Researcher: This site pairs an exposed strand edge, which offers backbone hydrogen bonds, with a mix of oily side chains and arginines. How does a 68-residue minibinder satisfy both kinds of chemistry? The target is an anti-sigma regulatory factor (Ser/Thr protein kinase) from Streptosporangiaceae.

Target: MPSWRMSRYFLGRPASVTEARRFVTVFLGGWPIVPTAELIVSELSTNAIRHSASGRFGGRFAVSIQAEPDRVWLGVVDQGGPHVPAVMHDCAHLDEHDDESGRGLLLVSCLADSWGVSGDVAGRTVWALLKVTPTLAAPATAPVTAMLGVASCR

Starting binder: QDGYPIYSFDFPFDESNKELKKIYKEFQKFFKKLEKSGDDGTSKKAVKEFFKLLKKAFKAHEKEKKKQ

Computed backbone of the complex, before any changes:
Amino acid sequence: MPSWRMSRYFLGRPASVTEARRFVTVFLGGWPIVPTAELIVSELSTNAIRHSASGRFGGRFAVSIQAEPDRVWLGVVDQGGPHVPAVMHDCAHLDEHDDESGRGLLLVSCLADSWGVSGDVAGRTVWALLKVTPTLAAPATAPVTAMLGVASCR
Amino acid sequence: QDGYPIYSFDFPFDESNKELKKIYKEFQKFFKKLEKSGDDGTSKKAVKEFFKLLKKAFKAHEKEKKKQ
């Protein structure tokens, strides 16, 4: 499968979380990581709405998918603000019992093979990488030996 | 605001491959129609068309690999 990428904009409103989940579910249909990807995009979209300028009147966020034969990269691009998306790594759960943003990112950190944040106060991308076994979305097209031979050669 | 694309789509291909270039243009037309029609892209028909195009691109890419 050739790699591809797709992005879609959503209004920064709670109803858009359901739309973002459907966007991911539909365009990654047939991949075994779809349930995981759906949970991740739900948490990341909710955080963008609640904790960035994306949730202000007229705000928007984008969901980006980059699909490769053996991995999927998911990103939510927000409109920034003073709040830095973070789990607060080990320290945050000591101080806040109602920190919904920290709980969502903790879930992402557990589900994703890797995740991160890029950007600044003007706009941030919170992203997650999911590794995928490349056997299911393509019919049994090439013999396993041909696929293994390519991998062994690079 | 209004009039900028809601969708962005891309895949890498060798620009000298005429078949892949045609398929890339078919993707561009597909997304343009979705934005014009107000289809959110998640209808059963739209999804089937997207994966049909992706399968065409996969097959054309496989043919290019065997050309070596």

Modeller: Every structure and outcome here is computed, so however reasonable an effect looks, it is not a measurement. The binder's first strand pairs with target residues R5, S7 and Y9, while its helices meet the target's M6, V26, F27 and N-terminus. Each round is compared with the template, the best design so far.

Researcher: What does F11V/F50K do? Binder F11 rests on target W4, and F50 on target W4, M6 and F27.

Modeller: It ranks far lower, and no reliable complex emerges. Shrinking one ring and swapping another for a charge probably undermines the hydrophobic interface.

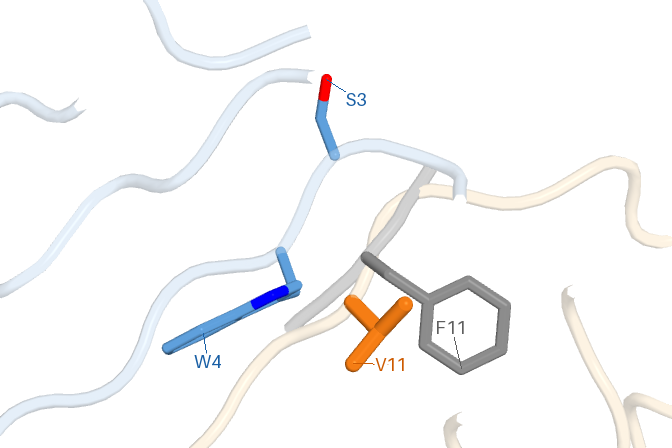
F11V near target S3 and W4, with the old side chain gray, the new one orange and target residues blue. The close-ups each come from a single predicted structure, whose polar contacts are dashed; the text counts only contacts that most of the models share.

Researcher: And Y7F/F50W? Binder Y7 touches target M6, R8 and F23 and hydrogen-bonds to R8, while F50 meets target W4, M6 and F27.

Modeller: This is predicted to bind far more tightly and becomes the template. F7 lies against target R8, F23 and F27. W50 keeps the old contacts and hydrogen-bonds to the target's F27 backbone. A less polar ring and a larger one may fill this greasy patch better, though their contributions cannot be separated.

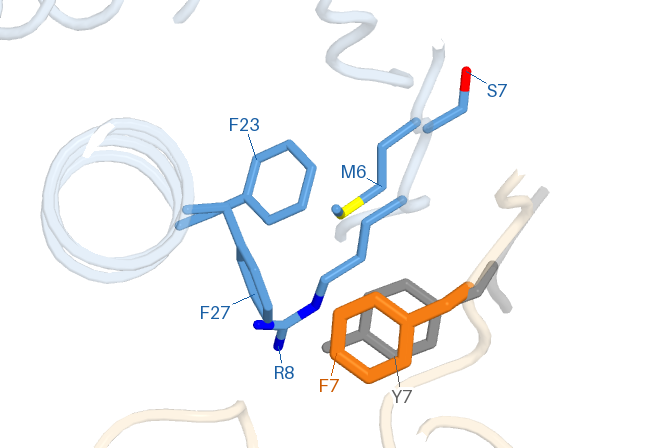
Y7F with target M6, R8, F23 and F27.

Researcher: What about P12E/A57L? Binder P12 grazes target S3, and A57 touches target M1 and shares a backbone hydrogen bond with it.

Modeller: The pair is predicted to be neutral, so the template stays. E12 only brushes target S3 and R5, and L57 trades target M1 for P2. Gains and losses may cancel.

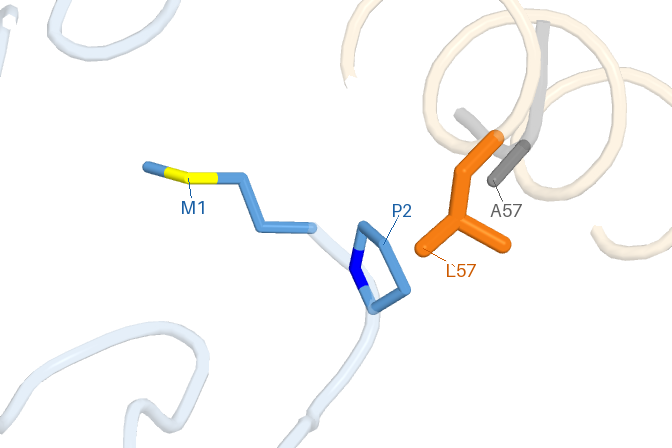
A57L beside target M1 and P2.

Researcher: Next is F11L/F31Y. Binder F11 contacts target M1 and W4, and F31 contacts target M6 and F27.

Modeller: It ranks far lower. The binder shifts, neither new residue holds a lasting target contact, and binder W50 loses its hydrogen bond. A missing ring or a hydroxyl in an oily spot could be responsible.

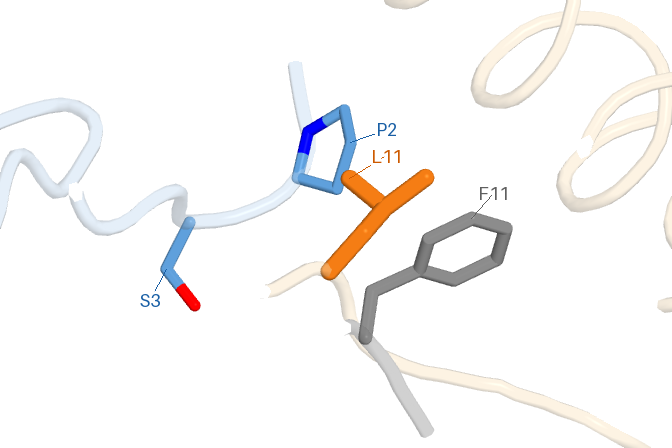
F11L near target P2 and S3, with the old binder laid onto the new pose.

Researcher: How does A57L/K63R fare? Binder A57 sits against target M1, while K63 has no persistent target contact.

Modeller: It is predicted to bind better, and both mutations enter the template. Binder L57 and F58 meet target P2, and L54 meets target W4, while R63 stays out of the interface. Snugger packing is a plausible reason, but A57L with P12E gives no net gain, so leucine alone cannot take the credit.

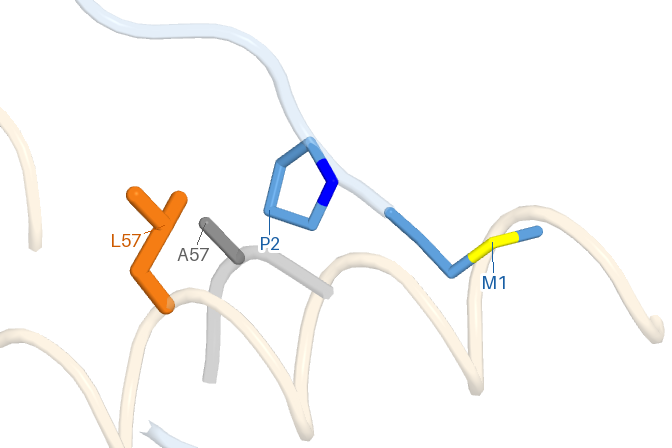
A57L with target M1 and P2.

Researcher: Then I6L/F31Y? Binder I6 pairs with the backbone of target Y9, and F31 lies on target M6 and F27.

Modeller: The prediction is much weaker binding. L6 keeps the pairing, but Y31 retains only target M6, and binder D40 loses its salt bridge to target R22. Both rounds with F31Y fall steeply, suggesting that the hydroxyl fits poorly, though neither isolates it.

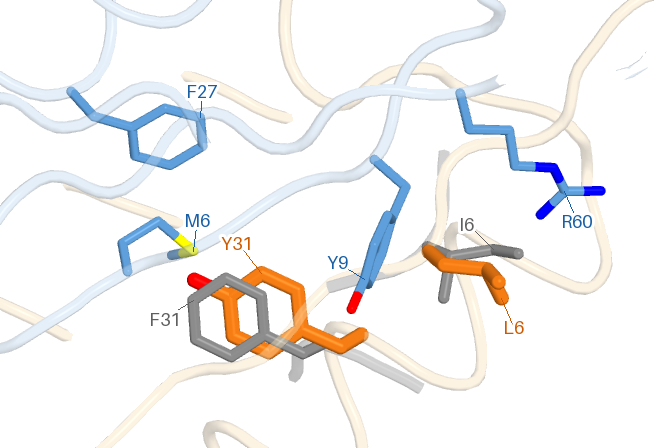
I6L/F31Y with target M6, Y9 and F27.

Researcher: What happens with F9L/F58Y? Binder F9 covers target W4 and M6, and F58 touches target P2.

Modeller: They are predicted to be strongly deleterious. Y58 reaches target M1, P2, A138 and P139, but L9 lets go of target W4, and the salt bridge from binder D10 to target R5 disappears. Extra peripheral contacts apparently cannot replace central ones.

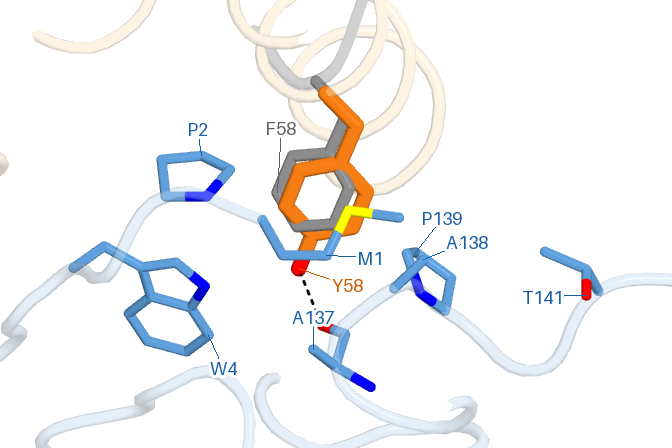
F58Y with target M1, P2, A138 and P139.

Researcher: And F11Y/D40R? Binder F11 leans on target W4, and D40 forms a salt bridge with target R22.

Modeller: That design ranks lower. Y11 still meets target W4. R40 finds a salt bridge to target E19 and a backbone hydrogen bond involving target R8, but sits near R8's positive charge. Repulsion and the lost R22 bridge may outweigh those gains.

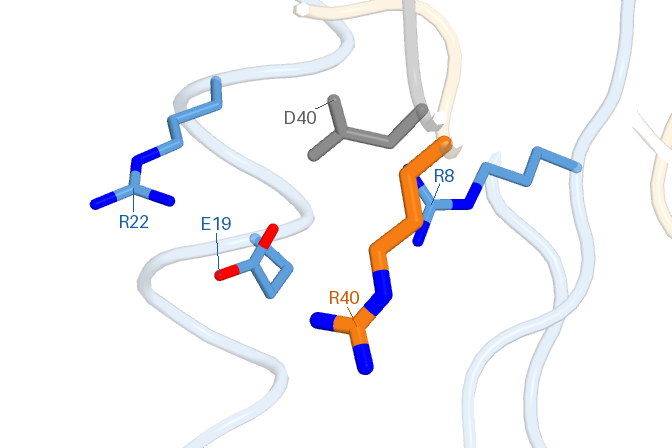
D40R among target R8, E19 and R22.

Researcher: What of D10N/G41M? Binder D10 has both backbone pairing and a salt bridge with target R5, while G41 skims target V26 and F27.

Modeller: Predicted binding is worse. N10 keeps the pairing without the salt bridge, and M41 settles against target F27. Losing the charge may be costly, as may losing glycine's flexibility in the loop.

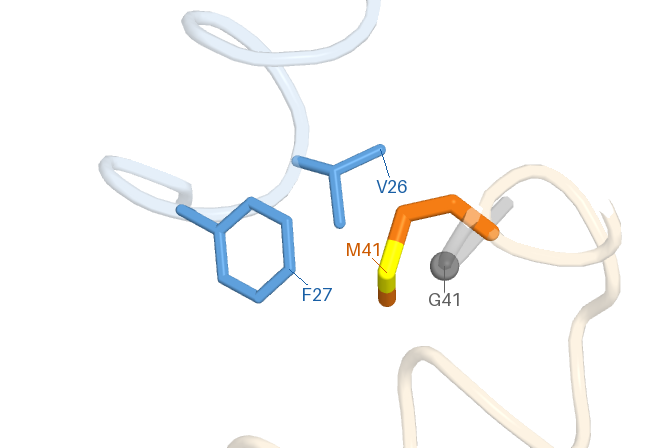
G41M beside target V26 and F27.

Researcher: Now P5S/I6W. Binder P5 rests against target R8, and I6 pairs with target Y9.

Modeller: These are predicted to be deleterious. S5 hydrogen-bonds to target R8, and W6 adds side-chain contact with target Y9 while keeping the pairing. The contacts do not explain the decline.

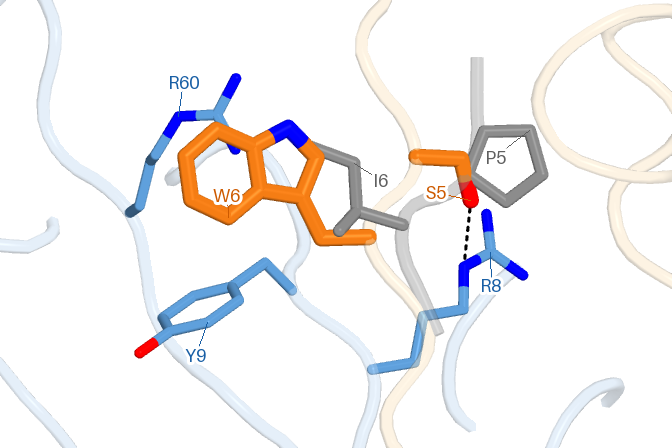
P5S/I6W with target R8 and Y9.

Researcher: How about I6Q/F7L? Binder I6 bonds to the backbone of target Y9, and F7 sits among target R8, F23 and F27.

Modeller: It ranks far below the template. Q6 preserves the pairing, while L7 touches target M6 and F27 but neither R8 nor F23. Leucine probably cannot span the space that the ring fills.

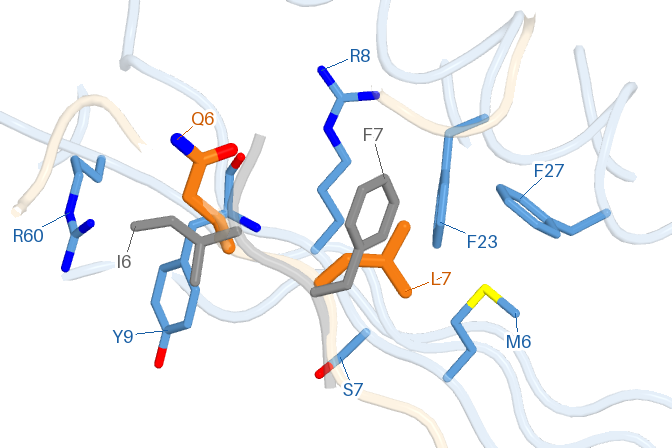
I6Q/F7L with target M6, R8, Y9, F23 and F27.

Researcher: And F7E/F58W? Binder F7 meets target R8, F23 and F27, and F58 meets target P2.

Modeller: The design is predicted to bind more weakly. The binder moves, with E7 now along target S7 and Y9, and W58 against target M1 and P2. A carboxylate likely suits the target's phenylalanines poorly, even with an arginine nearby.

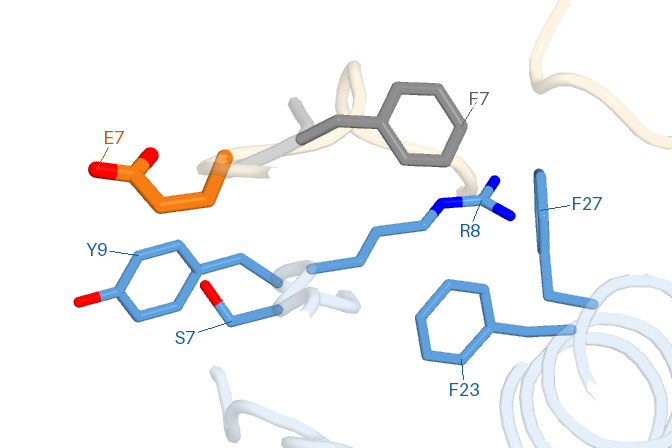
F7E with target S7, Y9, F23 and F27.

Researcher: What does S8M/W50Y give? Binder S8 pairs with target S7, and W50 spans target W4, M6 and F27.

Modeller: A far lower rank. M8 keeps the pairing and adds side-chain contact with target S7, but binder Y50 and L54 both lose target W4. Tyrosine may be a poor fit where the broader indole sits.

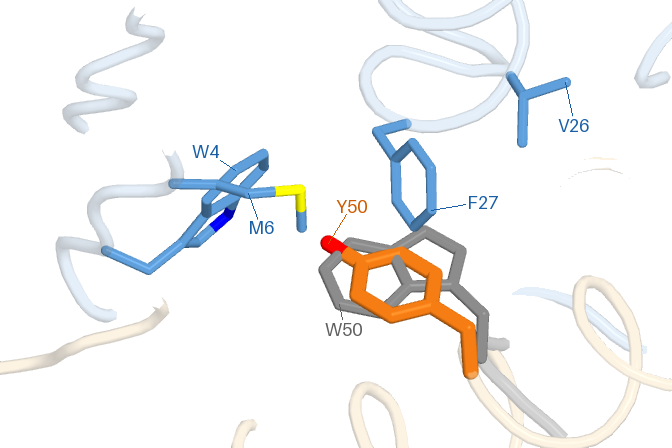
W50Y with target W4, M6 and F27.

Researcher: Consider Q1E/L54F. Binder Q1 makes no lasting target contact, and L54 touches target W4.

Modeller: It is predicted to bind worse. E1 remains free of the target, while F54 reaches target M1, P2 and W4. Crowding is conceivable, but the contacts give no clear reason.

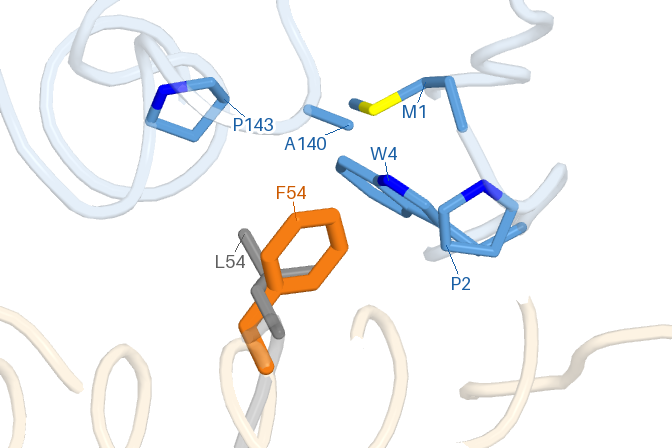
L54F with target M1, P2 and W4.

Researcher: And S8L/F11A? Binder S8 hydrogen-bonds to the backbone of target S7, and F11 lies on target W4.

Modeller: The pair ranks far lower, with no dependable placement of the binder. Every round that removes the ring at binder position 11 falls steeply, suggesting that it matters, although another mutation always comes along.

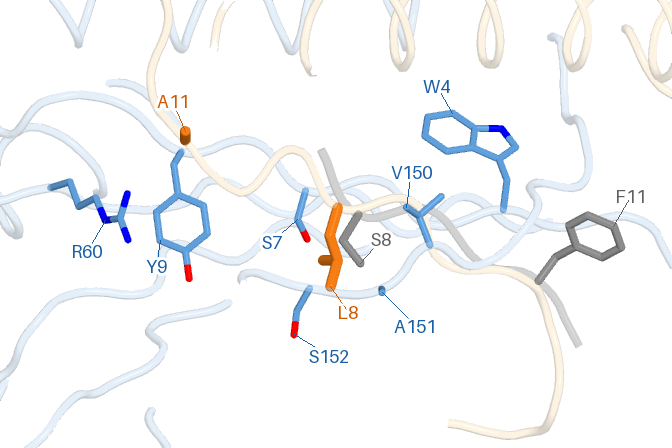
S8L/F11A with target W4 and S7.

Researcher: What about S8T/F9W? Binder S8 pairs with target S7, and F9 contacts target W4 and M6.

Modeller: Predicted binding is far weaker. T8 keeps the pairing, but W9 holds only target M6, and binder D40 loses its bridge to target R22. Both smaller and larger residues at binder position 9 lose target W4, hinting at a close fit for phenylalanine.

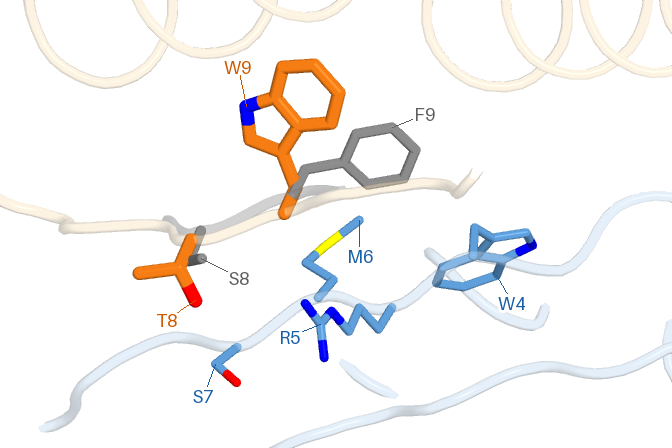
S8T/F9W with target W4, M6 and S7.

Researcher: How does F7M/K65H compare? Binder F7 touches target R8, F23 and F27, and K65 just brushes target M1.

Modeller: It ranks lower. M7 keeps target R8 and F27 but misses F23, and H65 has no stable target contact. Methionine is probably an incomplete substitute for a flat ring.

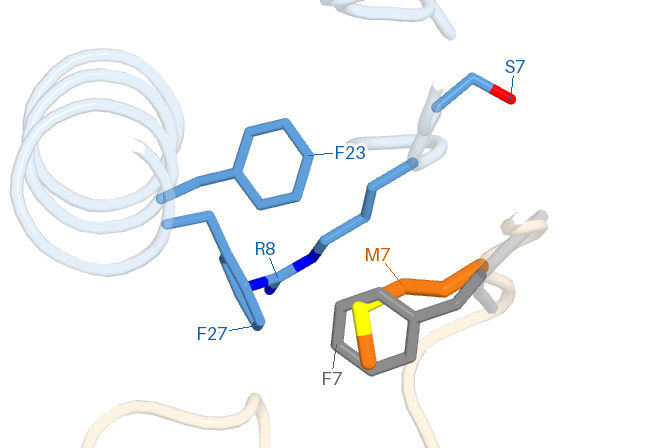
F7M with target R8, F23 and F27.

Researcher: Which design comes out best?

Modeller: The one carrying Y7F/F50W/A57L/K63R. It ranks far higher than the start, and its interface is predicted with confidence.

Final binder: QDGYPIFSFDFPFDESNKELKKIYKEFQKFFKKLEKSGDDGTSKKAVKEWFKLLKKLFKAHEREKKKQ

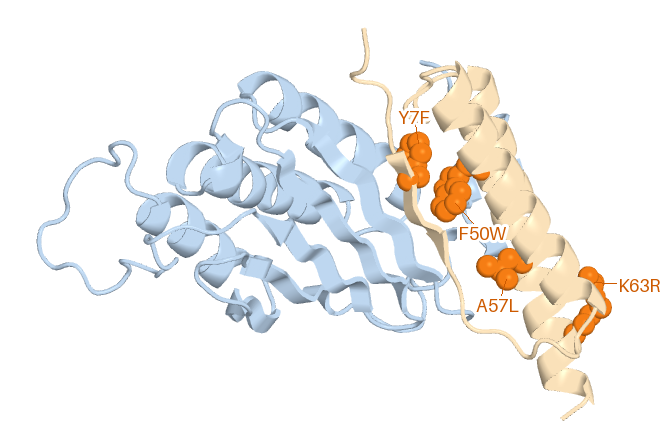
The final complex, target pale blue and binder pale orange, with side chains that differ from the start as orange spheres.

Researcher: So what does this target want from a binder?

Modeller: The predictions favor a strand whose positions 6, 8 and 10 pair with the target's edge, backed by aromatic side chains. Binder F7 covers target R8, F23 and F27, F9 and F11 meet target W4, F31 meets target M6 and F27, and W50 spans target W4, M6 and F27. Hydrophobic binder residues L54, L57 and F58 cover target W4 and P2, while acidic D10 and D40 complement target R5 and R22.

Because the mutations come in pairs, single-position lessons are inferences. The predictions argue against removing rings at binder positions 7, 9 and 11, using tryptophan at 9 or tyrosine at 31 or 50, putting charge into the oily center, or giving up either aspartate. They favor keeping that core fitted over adding contacts around its edge.